The target was a phosphatidylinositol-4-phosphate 5-kinase from Gammaproteobacteria incertae sedis, possibly a single domain of it.

Target sequence: MKDVEHTQKLFNDMKQVTTYRDGKKHGKETYWYPIGQKASECFYIDNKLEGELTAWTEFGLVIQQDNYKSGLLHGLSRVWNEEGQLESEIMFKHGKPSGKFTFYENGVKVKEGVADYSNDDSPYNFDNETVN

Starting minibinder: EEEEEEEEEKDRILVAILARILRRLLRLFLLRGIPSEKALEFLDIYYEAIESLMKSEKEKERAKEAYEEERREFEREYEERKEREERR

In silico complex, binder last:
């Protein structure tokens, strides 16, 4: 089976580059701002998000980093502001918050705790097509 | 009373954080051209996750109202941008 890279210009002048195998998303998908900076990057296995998803500002600052397993949030999810300061960290399992969470305001921790949805078998997940 | 007010203040901070996160995520989805229905499904999960971390029912209602307003604004902006791009 041979991987095929498909490039598309979006209605907002962004560029989307997606890797397919056997007609399914498999491998890297990258979005590019018109100025040439990566806007987001994620990975698929058989149309399902797998591994890291990262998003950037037009100037190259990371503003979001998530982890996926089989199309569901699984692992750490982080959000930063445009000054590069962390605003949130939430641990996910099977698409739900499970484990430590922390929120910051201007670099100062303002709320933290532990969420326990590890026993929740909710079918609520992110289809790889919802991120396209 | 003092304990309840302290917990309410912590949740009020979460509402502010939720609003900032939602606006950033919405901007990302708009820039990536993700269909509005799929973008909103993704954001609903984030909202539900954050709301589940709150204890004050008063602040949960405030969070819900703020989230629904952000959803409506996103849908409006998405359709306006889509229509402009289609006329090009």

Every structure and effect on binding described here was predicted by a computer model rather than measured.

## Trial 1: I45→T

The replacement I45→T, in the binder's second helix, left predicted binding about the same. Isoleucine had rested against target Y124, whereas the smaller, more polar threonine met target L73 in a shifted pose. Binder I21 and R32 also lost touch with target V79 and S40, respectively, at no apparent net cost. The starting design remained the current lead.

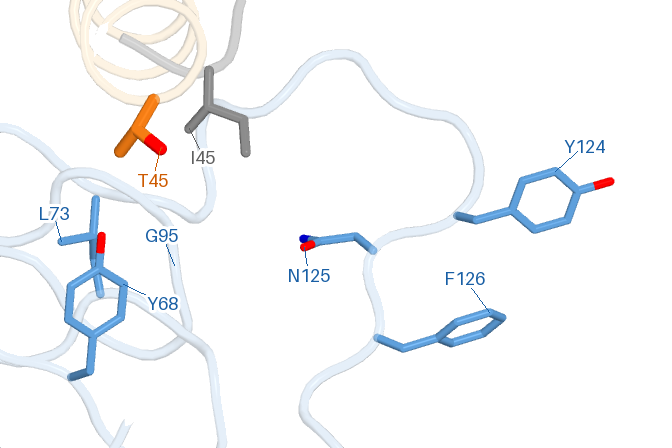
Binder I45→T near target L73, Y124 and F126, with the old side chain in gray, the new one in orange and target residues in blue. The close-ups each come from a single predicted structure, whose polar contacts are dashed; the text counts only contacts that most of the models share.

## Trial 2: I13→Q and L31→I

Pairing I13→Q with L31→I in the first helix made little difference to the modelled interface. Glutamine kept the isoleucine's contact with target V110, and binder I17 joined it there. At position 31, leucine had packed against target M14 and Y33, while isoleucine only grazed N12 and M14. Neither replacement was kept.

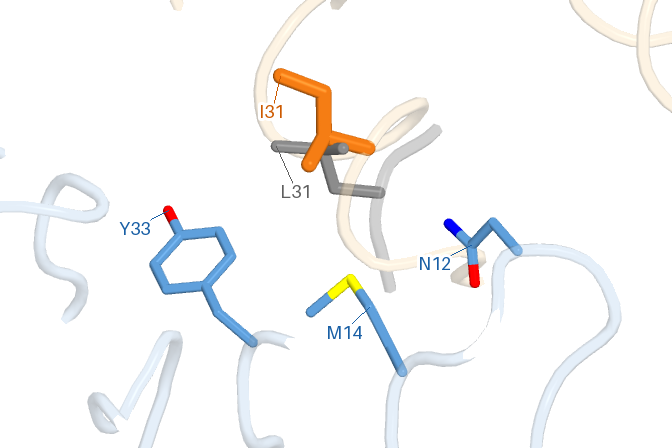
Binder L31→I beside target N12, M14 and Y33.

## Trial 3: I21→L

With I21→L in the first helix, the design was predicted to bind about as tightly as the current lead. The pose moved and binder A49 left target P97, but leucine lay against target V79 just as isoleucine had. An equally sized hydrophobic side chain seemed acceptable here, though it was not adopted.

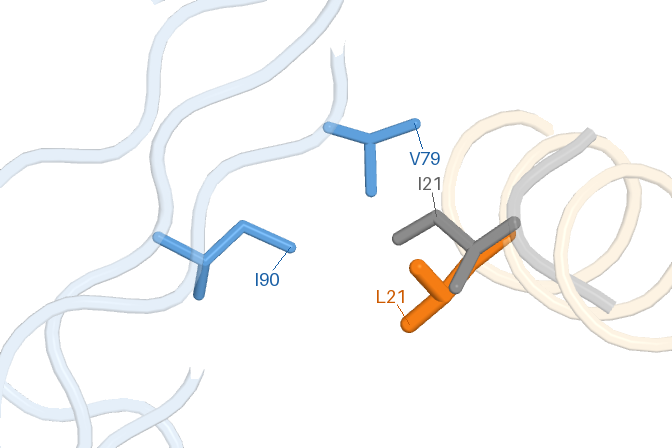
Binder I21→L near target V79 and I90, with the old binder overlaid on the new pose.

## Trial 4: Y46→V

Y46→V, in the second helix, gave a poorer predicted binder. The tyrosine had formed a hydrogen bond with target S77, and the valine variant could not be placed reliably on the target. Valine's short reach and lack of a hydroxyl are plausible causes, but there were no trustworthy new contacts to check. Y46 stayed.

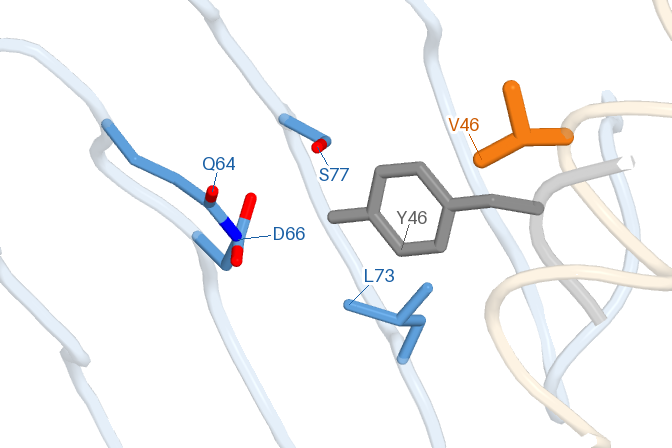
Binder Y46→V with target Q64, D66, L73 and S77.

## Trial 5: E41→R

After E41→R in the second helix, the modelled interface improved greatly. Glutamate had had no consistent partner, but arginine lay against target Y124 and made a backbone hydrogen bond with it. Its long chain and flat, positively charged tip suit an aromatic neighbor, which may explain the gain.

The pose also shifted, bringing binder L14, I21 and Y46 against target V110, F103 and I90, respectively, while contacts with target S40 and P97 were lost. Some of the benefit may have come from this new seating. The variant became the current lead.

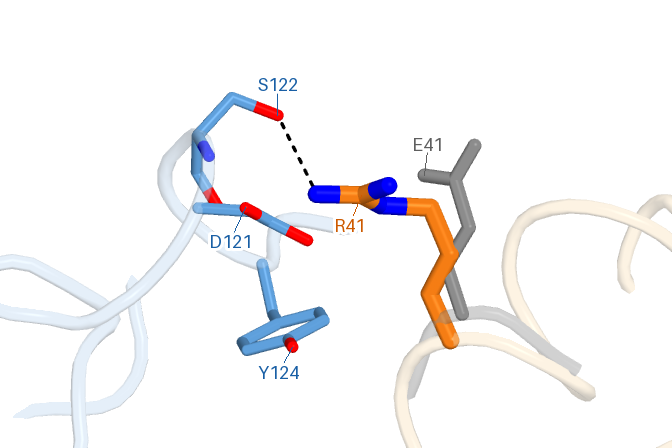
Binder E41→R near target D121, S122 and Y124, with the old binder overlaid on the new pose.

## Trial 6: R32→K and L53→M

Combining R32→K in the first helix with L53→M in the second produced a much poorer predicted binder. Binder R32 had leaned on target Y31. Binder L53 had nestled among target F101, F103, K111 and E112, with a backbone hydrogen bond to K111. Although both replacements were chemically conservative, no dependable binding arrangement emerged. The damage could not be assigned to either alone, and both were dropped.

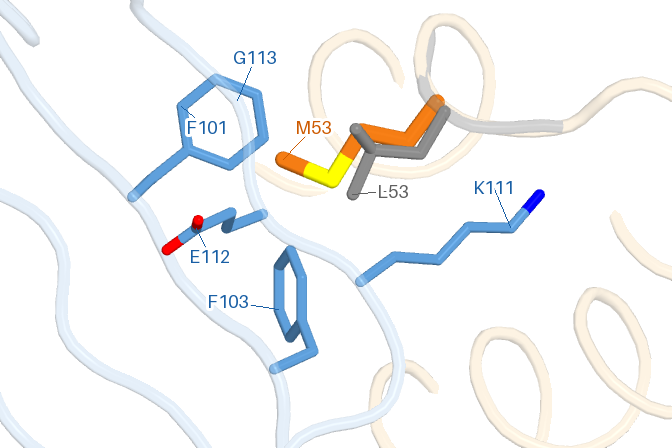
Binder L53→M among target F101, F103, K111 and E112, with the variant overlaid on the earlier pose.

## Trial 7: I21→V

The first-helix variant I21→V was predicted to bind much more weakly. In the current lead, isoleucine reached target F103, but valine touched V79 instead. Binder L14, L28 and A49 also lost their respective contacts with target V110, Q64 and F103. Since leucine had been tolerated in the starting design, side-chain size probably mattered more than exact branching. I21 was retained.

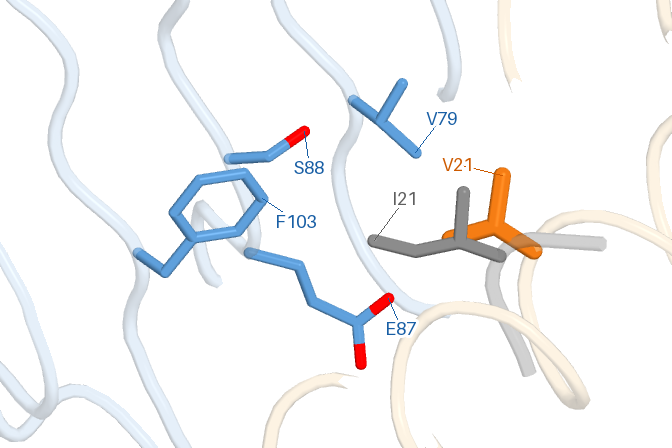
Binder I21→V with target V79, E87, S88 and F103.

## Trial 8: R84→K

In the third helix, R84→K left the modelled interface essentially unchanged. Arginine and lysine both rested on F11, in a target loop, suggesting that either long, positive side chain could cover that ring. The current lead kept its arginine.

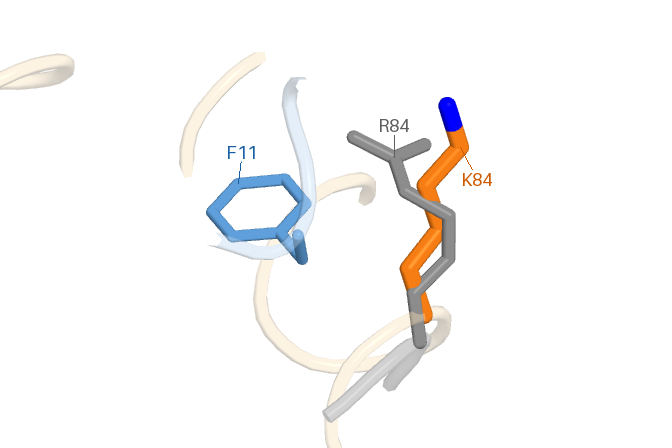
Binder R84→K beside target F11.

## Trial 9: A49→L

A49→L, in the second helix, made a better predicted binder. Alanine had touched target F101 and F103, and leucine kept both while extending to I90 and P97. It probably filled this hydrophobic patch more completely than a methyl group could. Elsewhere, binder F42 gained contact with target F126, and binder E48 formed a hydrogen bond with target Y117. The replacement joined E41→R in the current lead.

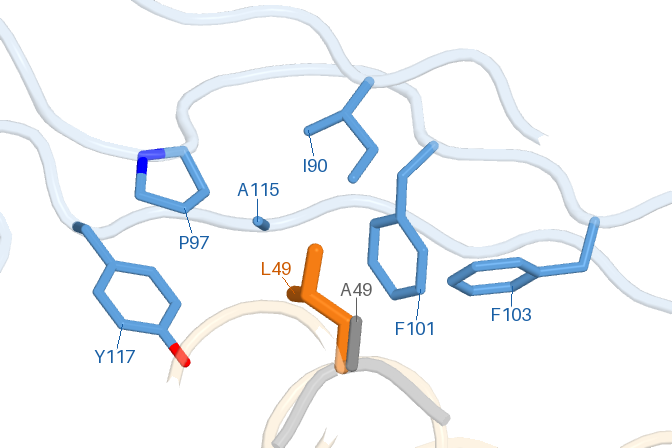
Binder A49→L among target I90, P97, F101 and F103.

## Trial 10: L31→I

Tried without a partner replacement, L31→I in the first helix neither improved nor weakened predicted binding appreciably. Leucine's backbone hydrogen bond with target N12 disappeared, while isoleucine preserved the packing against target M14. That bond apparently contributed little, and the current lead stood.

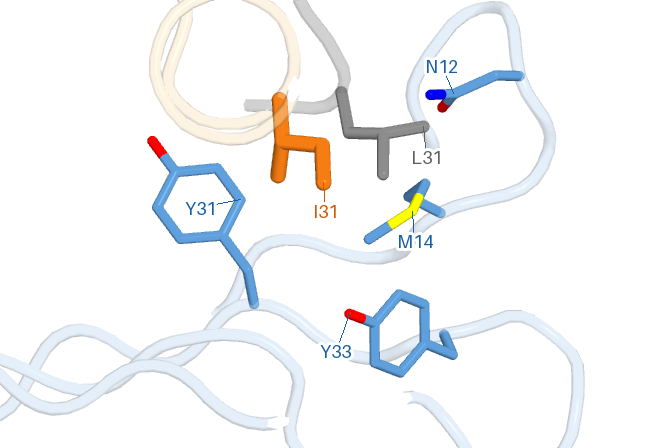
Binder L31→I near target N12, M14, Y31 and Y33.

## Trial 11: R24→Y and L49→F

With R24→Y in the first helix and L49→F in the second, the modelled interface deteriorated sharply. Tyrosine kept arginine's contact with target I63 but lost N81 and the salt bridge to E87. Phenylalanine retained leucine's hydrophobic partners and added target A115. The pose shifted, however, and binder K10, L14 and I21 came away from target K111, V110 and F103, respectively.

The lost charge pair, crowding by the new ring at position 49, or both could have been responsible. Neither replacement was carried forward.

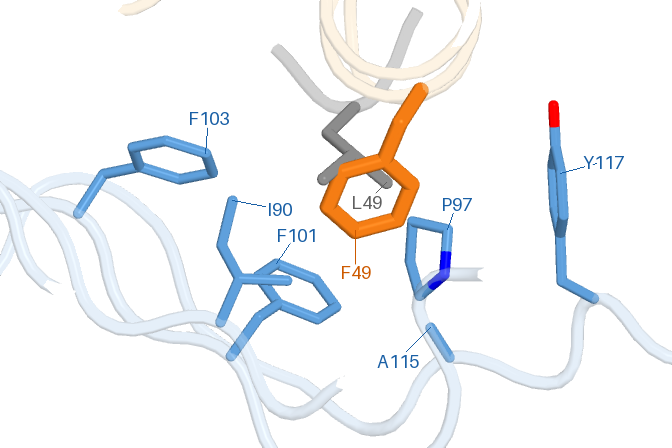
Binder L49→F among target I90, P97, F101, F103 and A115.

## Trial 12: Y46→N

Y46→N in the second helix yielded a far poorer predicted binder. By this stage, tyrosine hydrogen-bonded to target S88 and packed against I90 and F103. With asparagine, the model found no convincing placement for the binder. Both a small hydrophobic residue and a small polar one had now fared badly here, suggesting that tyrosine's reach and aromatic surface mattered. It stayed in place.

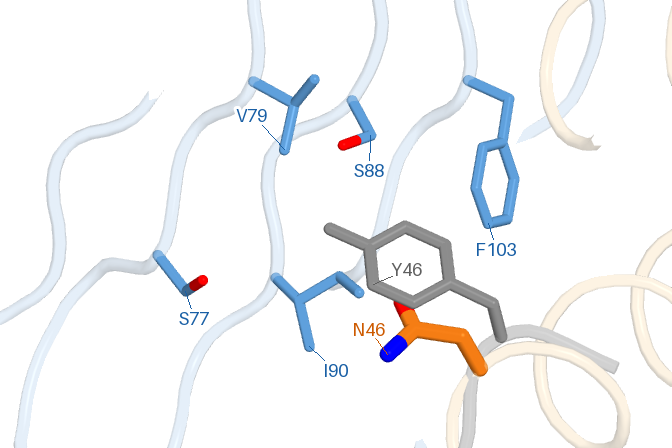
Binder Y46→N near target S77, S88, I90 and F103, with the variant overlaid on the earlier pose.

## Trial 13: L53→Y

The design carrying L53→Y in the second helix was predicted to bind far more weakly. Tyrosine kept target F101 and the backbone hydrogen bond to K111, and added a hydrogen bond to the backbone of target V114. But it gave up leucine's packing against target F103, K111 and E112. Binder I17 and I21 also lost target F103, and binder K10 lost target K111. The bulky ring probably disrupted more than its new bond could repay, and it was discarded.

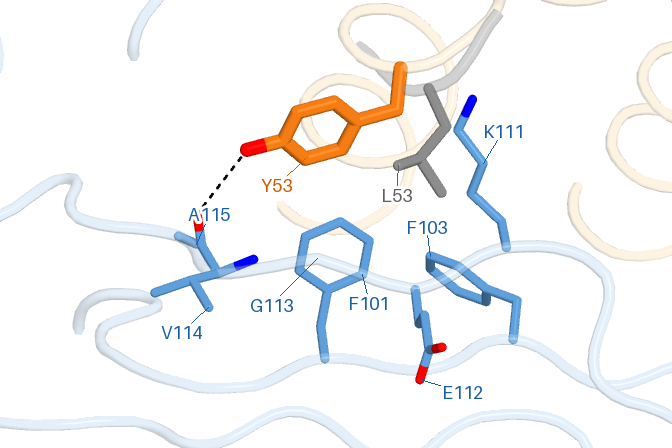
Binder L53→Y with target F101, F103, K111 and V114.

## Trial 14: I13→Y

I13→Y in the first helix caused the modelled interface to deteriorate badly. Tyrosine touched target E105 and V110 just as isoleucine had, so the local contacts did not explain the result. The losses lay elsewhere: binder D11's salt bridge to target K111, and the packing of binder L25 and R41 against target Q64 and Y124. The smaller glutamine had been tolerated in trial 2, so the ring's bulk may have been the problem. The current lead kept I13.

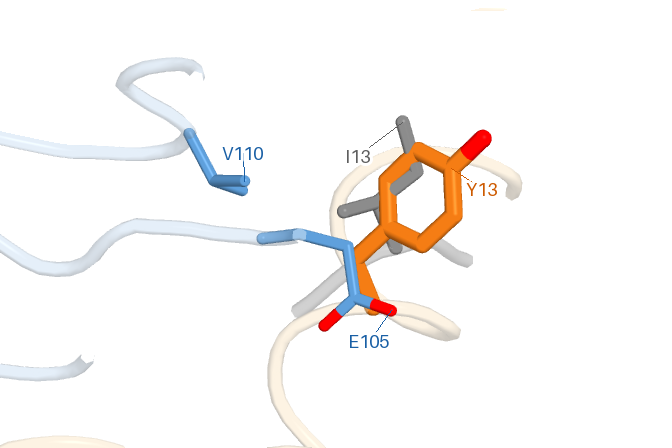
Binder I13→Y beside target E105 and V110.

## Trial 15: L26→A and F42→R

Together, L26→A in the first helix and F42→R in the second gave a design predicted to bind more tightly. Position 26 had no lasting contact with the target before or after. At position 42, phenylalanine had lain against target L73 and F126. Arginine kept L73 while forming a salt bridge to target D66 and a hydrogen bond to S77.

Arginine's hydrocarbon stem and charged tip seemed well matched to this partly polar patch, although neither replacement was tested alone. Both entered the current lead.

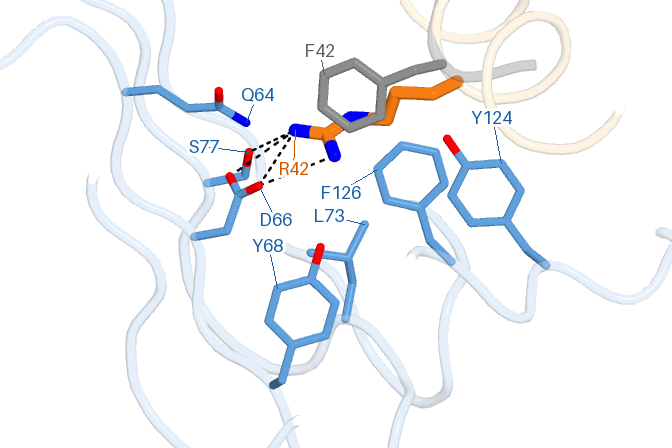
Binder F42→R among target D66, L73, S77 and F126.

## Trial 16: F29→S

Predicted binding held roughly steady after F29→S in the first helix. Phenylalanine had touched target F126, whereas serine found no regular partner. Meanwhile, binder R32 picked up target L53 and binder R41 picked up target S122, perhaps offsetting the loss. The replacement was not kept.

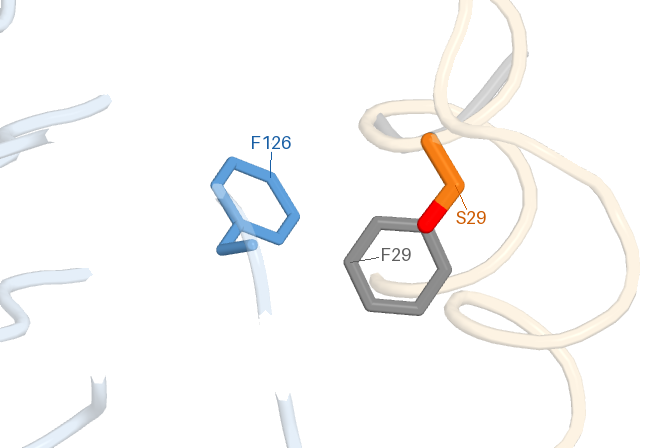
Binder F29→S beside target F126.

## The final design

The best design was the one from trial 15, carrying L26→A, E41→R, F42→R and A49→L. It was a far better predicted binder than the starting design, and its interface was modelled with confidence.

Final sequence: EEEEEEEEEKDRILVAILARILRRLARLFLLRGIPSEKALRRLDIYYELIESLMKSEKEKERAKEAYEEERREFEREYEERKEREERR

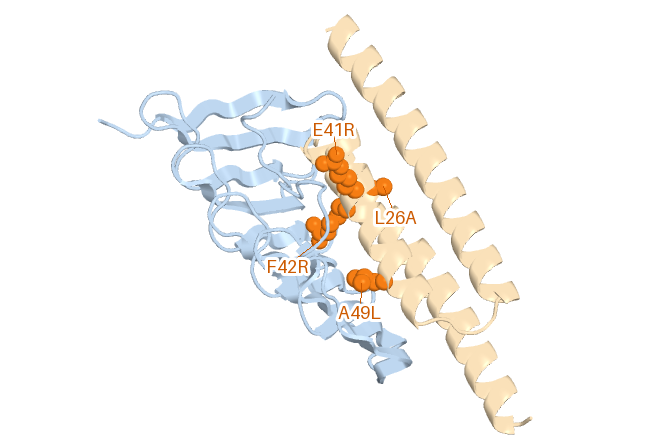
The whole final complex, with the target in pale blue, the binder in pale orange and the side chains changed from the start as orange spheres.

## What this target wants from a binder

The predictions favored close hydrophobic packing on the target strands bearing I90, F101 and F103. Binder L14, I17, I21, Y46, L49, I50 and L53 all gathered around target F103. The preferred side chains were isoleucine or the similarly sized leucine at binder position 21, tyrosine at 46, and leucine at 49 and 53.

Around that core, the favored design used charged residues. Binder R41 lay against target Y124, and binder R42, introduced alongside A26, paired with target D66. Binder R20 and R24 formed salt bridges with target E87, and binder E7 and D11 with target K111, though these four positions were never varied on their own. Binder positions 29, 31, 45 and 84 tolerated the replacements tried.

The predictions argued against shrinking binder positions 21 or 46 and against placing tyrosine at 13 or 53. They also disfavored R32→K with L53→M, and R24→Y with L49→F. Larger side chains tended to help where they reached new partners while preserving the packing around target F103, and a new contact was a poor trade when that packing was lost.